# Designing a nanobody against a phage tail terminator

The target was a tail terminator protein from an unclassified member of the Caudoviricetes, the tailed phages. The site consisted of a helix near the start of its chain and the loops around it, a surface that mixes small hydrophobic side chains with charged and polar ones.

Target sequence: MSRAVVYDAILADGQLGMDDITFDAGNVKVNYDGDQRPNDRMFIVLRWEAPDIDLRGDDSTIRKGGHHLSVWVHMYQEFSTDFTRIDKVIDALDKLLVDIIDRPGSDGRTLVMVEPEGHSRDLRDVTYETFCRSASYKVLSRAT

The binder was a nanobody of 112 residues, with three binding loops called CDR1, CDR2 and CDR3.

Starting sequence: EVQLVESGGGLVQAGGSLRLSCVASGITFGDNPVAWYRQPPGNERDWVATIANLAVGYADSVKGRFTVSRDNAKNTLYLQMNSLEPEDTATYYCWDLLRKIWGQGTLVTVSS

In silico complex, binder last:
Amino acid sequence: MSRAVVYDAILADGQLGMDDITFDAGNVKVNYDGDQRPNDRMFIVLRWEAPDIDLRGDDSTIRKGGHHLSVWVHMYQEFSTDFTRIDKVIDALDKLLVDIIDRPGSDGRTLVMVEPEGHSRDLRDVTYETFCRSASYKVLSRAT
Amino acid sequence: EVQLVESGGGLVQAGGSLRLSCVASGITFGDNPVAWYRQPPGNERDWVATIANLAVGYADSVKGRFTVSRDNAKNTLYLQMNSLEPEDTATYYCWDLLRKIWGQGTLVTVSS
């Protein structure tokens, strides 16, 4: 699965973190479950879910190429109470990720497309003490 | 001892082309994300393009005209600039996103 294509696309978009916030390897994390929040005023966590699998279906093409991704945008609650920055990043992620079409990964698979599946409501993460929202996607791939 | 050195800037007529280079020494670019920024006269630095391992990104103002590439054997980042306009006049800088190191810049002047 060419999951690194999505991560690299986020890092390669220098407009995603406008103003004095930039996103780099220090504040864009994959499946992060550490005890401490990343040391930055805003950070992004990509969570890759298990593929949808039809265990009894006679058509299993979905599980061959489908993964669910949630992208969580966090903002330190002591930095701001205004969700505007989170909303801008969420909107920019939708635009960025749906433009990924037929991109080869490094693992012998090609990312075919990314389909948006909606956004969460405004949330608070009590453990990290952040305001956050997520955007959900279905990511389709094929063998290269 | 760690340096990023840009070259290839100069004076060019509108509609022309230039290829900028950024050579790294003391570090290896590898697959790490590296970027081009530019600073127009009297303005702040603006993002131009970034190349990562599996993706490239471009500012809307240069998309379709500029191409970023990398030659890891030469430890060099390139920016091919086509269809240049006077608004592209700026000092162009190389930026290593991981190590947060700037080059010294190379001046591009695009005349009418």

Residues are numbered sequentially along each chain, not by an antibody scheme. All structures and binding effects described here were predicted by computer, and none was measured.

In the starting model, the binder's CDR2 lay along the target helix, with Thr50 against the target's Ala12 and with Ala52, Leu54 and Ala55 around the target's Asp8. The binder's framework residue Trp47 rested on the target loop from Asp13 to Gln15, and Lys100 in CDR3 formed a salt bridge with the target's Asp24.

## CDR2 and the target helix

The first step combined three CDR2 mutations, N53G, A55I and A59H, and predicted binding was improved. Ala55 had contacted the target's Asp8 and Ala9, and the larger isoleucine also reached Ala12 and Arg103. His59 settled against the target's Gln15, which alanine had only grazed, while position 53 stayed at the fringe of Asp8.

Elsewhere, the binder's Pro33 gained contact with the target's Leu11, and Leu97 with the target's Asp24. The binder's Leu54 lost Ala4, Val5 and its backbone hydrogen bond to Asp8. Fuller packing may have outweighed those losses, though no single mutation could be credited. All three were carried forward.

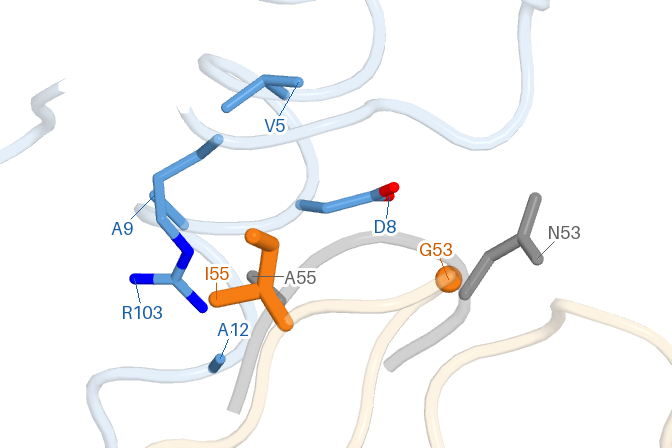
A55I and N53G are shown near the target's Asp8, Ala9, Ala12 and Arg103, with old side chains in gray, new ones in orange and target residues in blue. Only one of the repeated predictions is pictured each time, with dashes for its possible hydrogen bonds; a bond that most other predictions lack is treated as absent in the text.

Next came D31E in CDR1, I55V in CDR2 and K100M in CDR3, which together scored far below the best design so far. The variant could not be placed reliably on the target. Asp31 had only brushed the target's Ser106, but valine shortened a well-packed side chain, and uncharged methionine could not keep the salt bridge to Asp24. Either loss might have mattered.

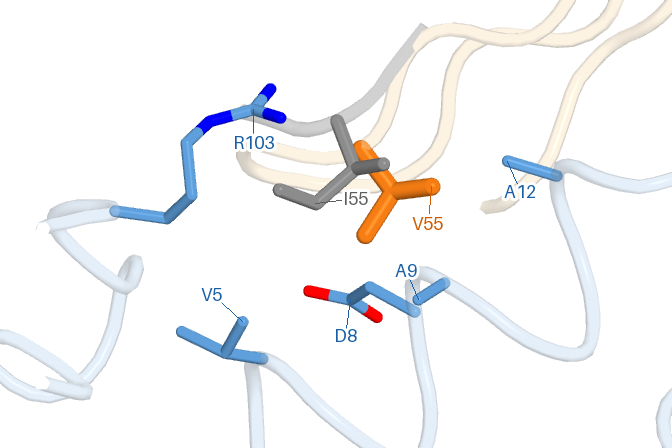
I55V is laid onto the earlier design's pose, beside the target's Val5, Asp8, Ala9, Ala12 and Arg103.

I55Q, made alone, was predicted to be severely damaging. Isoleucine had fitted between the target helix and Arg103, whereas glutamine gave no trustworthy arrangement. A polar amide is probably a poor substitute for hydrocarbon against the methyl groups of the target's Ala9 and Ala12.

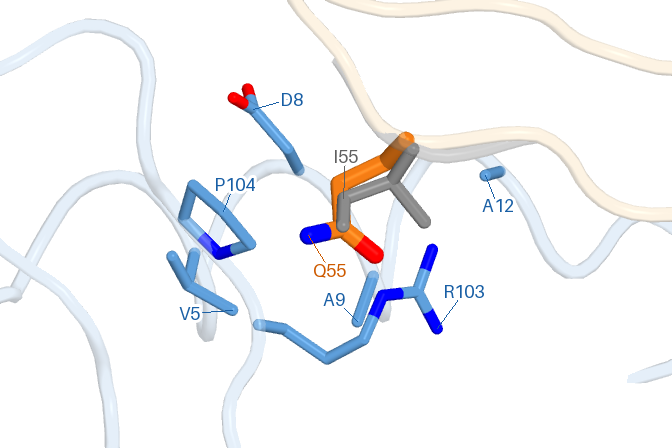
I55Q is overlaid on the earlier pose, with the target's Asp8, Ala9, Ala12, Arg103 and Pro104.

## CDR3 and the target's Asp24

With L97V in CDR3, predicted binding was much weaker. Leu97 had leaned on the target's Asp24, and the valine variant's placement was uncertain. Valine is shorter and branches next to the backbone, so it may have fallen short of the target or altered the loop's shape.

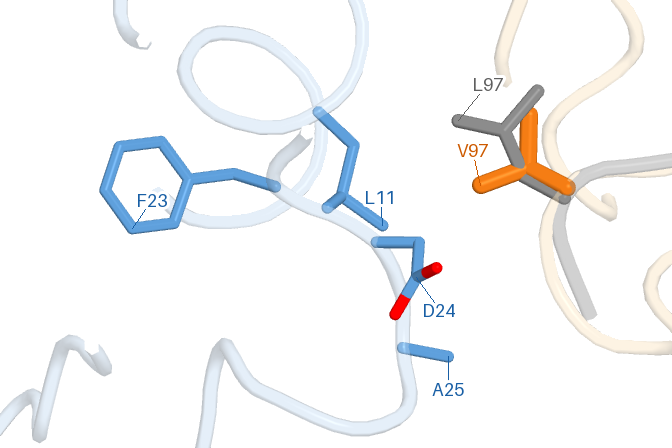
L97V is superimposed on the earlier pose, near the target's Leu11, Phe23, Asp24 and Ala25.

K100P, in the same loop, came out far behind in the prediction. No dependable complex emerged to show what became of the contact with the target's Asp24. Proline removes the positive charge needed for the salt bridge and also constrains the backbone, and either effect could have been responsible. Lys100 stayed.

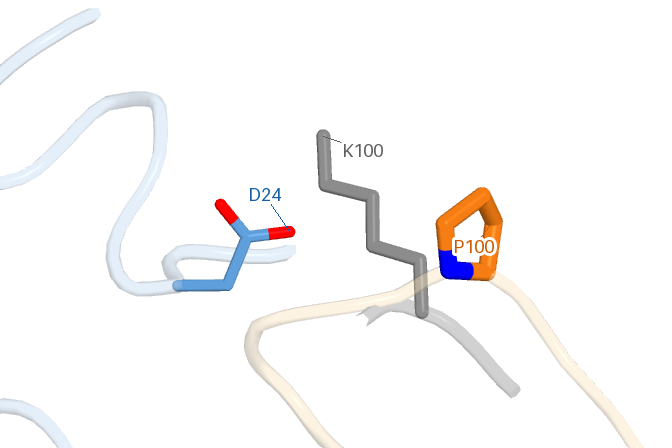
K100P is laid onto the earlier pose, opposite the target's Asp24.

## CDR1 and CDR2 along the helix

Back in CDR2, G57L greatly reduced predicted binding. Gly57 had been just within reach of the target's Ala12, and with leucine the model found no convincing fit. A light contact need not mean spare room, and a bulky side chain here may have collided with the helix.

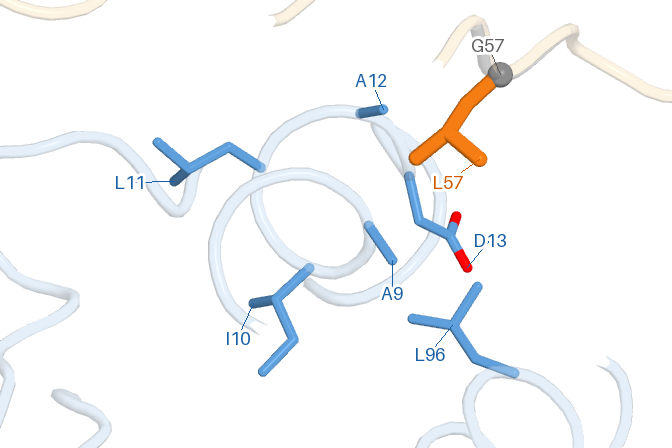
G57L is overlaid on the earlier pose, beside the target's Ala9 through Asp13 and Leu96.

The CDR2 mutation A52T scored far below the best design so far. Alanine had sat against the target's Asp8, while the threonine variant's contacts could not be read with confidence. The added hydroxyl and methyl groups plausibly crowded a tight spot.

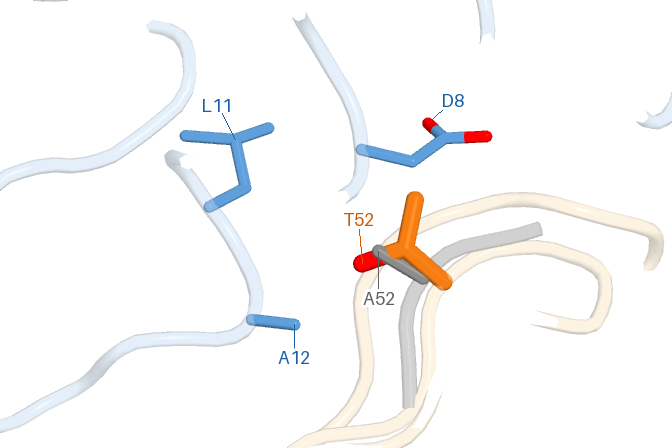
A52T is shown on the earlier pose, with the target's Asp8, Leu11 and Ala12.

In CDR1, P33F was predicted to be highly damaging. Proline's compact ring had met the target's Leu11, and the replacement left the binding arrangement unresolved. Phenylalanine often pairs well with leucine, so the likely trouble was its size or the loss of proline's hold on the loop.

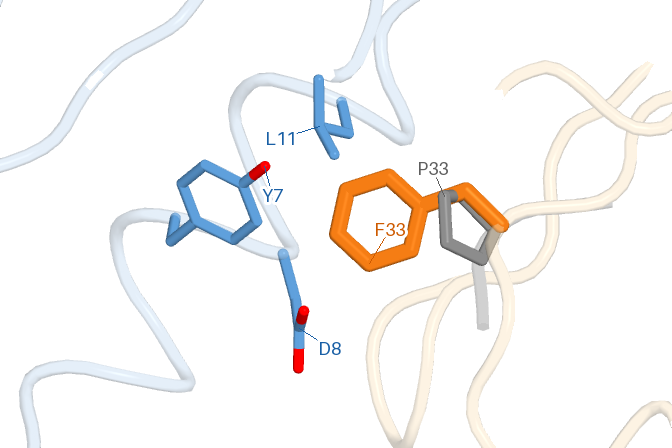
P33F is superimposed on the earlier pose, next to the target's Tyr7, Asp8 and Leu11.

The following step returned to CDR2 with A52N, and predicted binding was far weaker. Like threonine, asparagine gave no reliable replacement for alanine's contact with the target's Asp8. The pair of results suggested little tolerance for extra bulk or polarity there. The best design so far still carried only the first step's mutations.

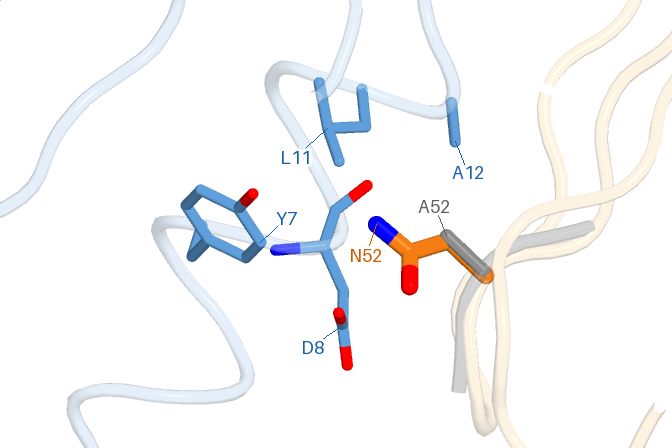
A52N is laid onto the earlier pose, among the target's Tyr7, Asp8, Leu11 and Ala12.

## Position 97 in CDR3

L97Q came out ahead in the prediction and was kept. Glutamine lay against the target's Asp24 just as leucine had, so the contacts alone did not explain the gain. One reading, which also fits the valine result, is that the position needs reach, and that a polar tip suits an acidic neighbor better than a greasy one.

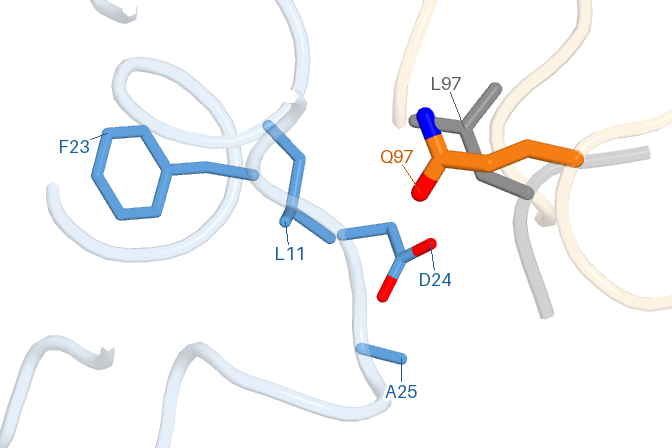
L97Q is shown with the target's Leu11, Phe23, Asp24 and Ala25.

## The middle of CDR2

After V56Y, predicted binding was sharply reduced. Val56 had skimmed the target's Ala12 and Arg103, but tyrosine made only a glancing contact with Arg124, outside the original site. This suggested that the large ring could not be accommodated and that the modelled binder had shifted.

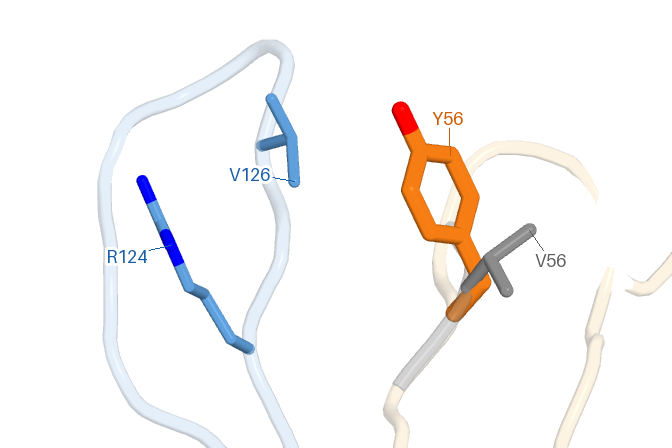
V56Y is shown near the target's Arg124 and Val126, with the old binder laid onto the new pose.

G53E scored far below the best design so far. Glycine had lightly touched the target's Asp8 and Ser106, and the glutamate variant had no well-defined position. Repulsion from Asp8 was a plausible cause, as were crowding and the loss of glycine's backbone freedom.

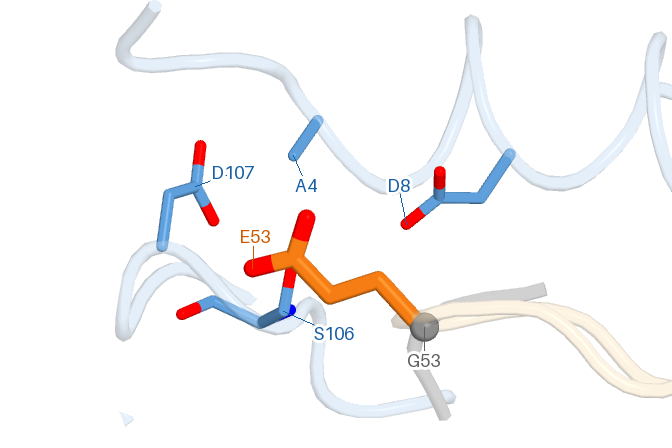
G53E is overlaid on the earlier pose, with the target's Ala4, Asp8, Ser106 and Asp107.

With V56G, predicted binding was stronger, and the mutation was carried forward. Position 56 remained only marginally in contact with the target's Ala12 and Arg103, but the binder's Ala52 now reached the target's Leu11. Removing a side chain may have let CDR2 settle closer to the helix, which would also fit the result with tyrosine.

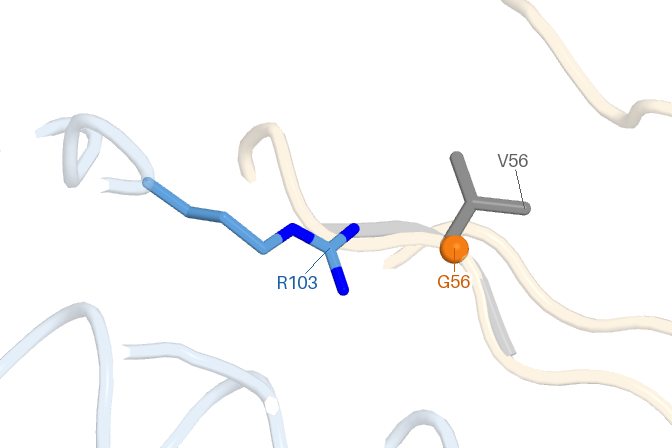
V56G is shown beside the target's Arg103.

## Across the three binding loops

D31E in CDR1, this time alone, was predicted to be tolerated, with binding essentially unchanged. The longer glutamate made fuller contact with the target's Ser106 than aspartate had, but this brought no clear benefit, and Asp31 was retained. The result pointed to I55V, K100M or both as the problem in the second step, although the design had changed since then.

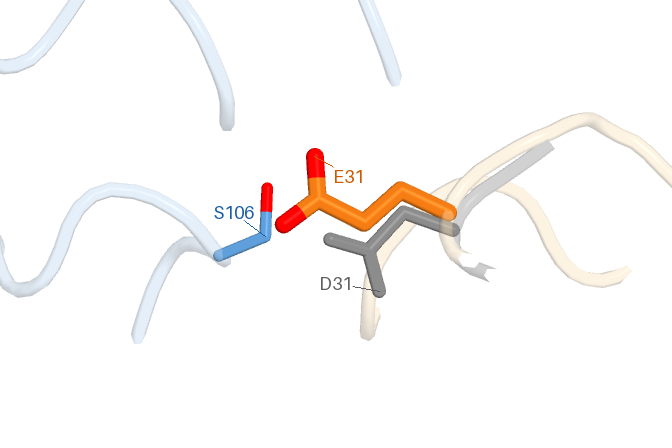
D31E is shown next to the target's Ser106.

The combination of I55A and H59A in CDR2 with Q97P in CDR3 came out far behind in the prediction. By then, Ile55 was contacting the target's Val5, Asp8, Ala9, Ile100 and Arg103, while His59 met Gln15 and Gln97 met Asp24. The variant yielded no credible complex. Restoring the two alanines probably gave up useful packing, and proline may have distorted CDR3, but their effects could not be separated.

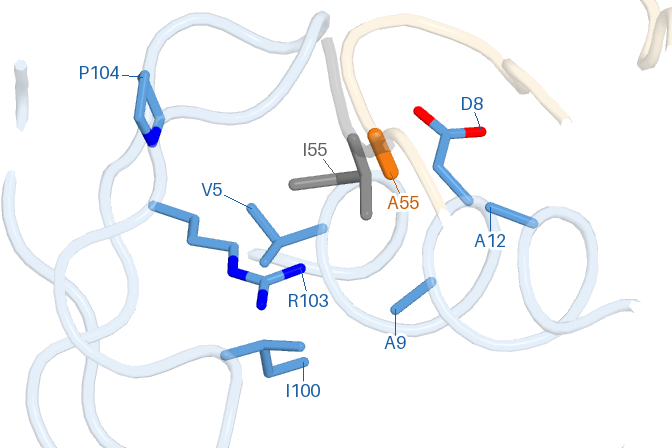
I55A is shown with the target's Val5, Asp8, Ala9, Ile100 and Arg103.

## The whole interface

The best design overall carried N53G, A55I, V56G, A59H and L97Q. Its predicted binding was much stronger than that of the starting nanobody, and its interface was modelled with confidence.

Final sequence: EVQLVESGGGLVQAGGSLRLSCVASGITFGDNPVAWYRQPPGNERDWVATIAGLIGGYHDSVKGRFTVSRDNAKNTLYLQMNSLEPEDTATYYCWDQLRKIWGQGTLVTVSS

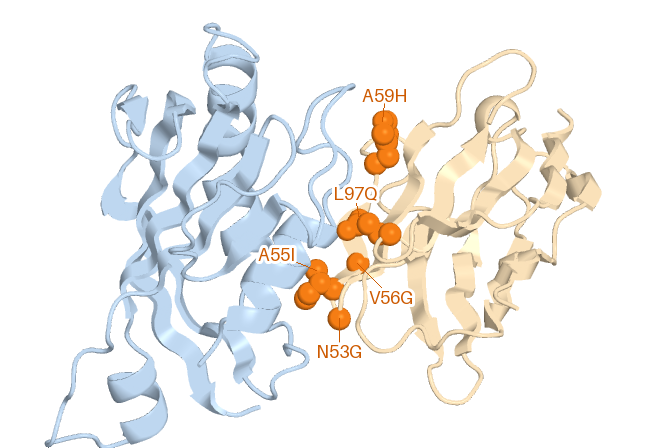
The final complex is shown with the target in pale blue, the binder in pale orange and the side chains that differ from the start as orange spheres.

Against this target, the predictions favored a CDR2 that fitted closely along the helix. That meant hydrophobic Ile55 reaching across the target's Val5, Ala9, Ile100 and Arg103, with small residues around it: Ala52, Gly53, Gly56 and Gly57. Compact Pro33 joined Ala52 against the target's Leu11.

At the target's Asp24, they favored a long polar side chain at binder position 97 and keeping the positively charged Lys100. The target's Gln15 was met by His59, Trp47 and a backbone hydrogen bond from Asp60, although none of these binder residues was tested alone.

The predictions argued against larger side chains at binder positions 33, 52, 56 and 57, an acidic one at 53, a polar one at 55, a short branched one at 97, and proline at 100. What they rewarded was a close, largely nonpolar fit on the helix, with polar and charged partners for the loops beside it.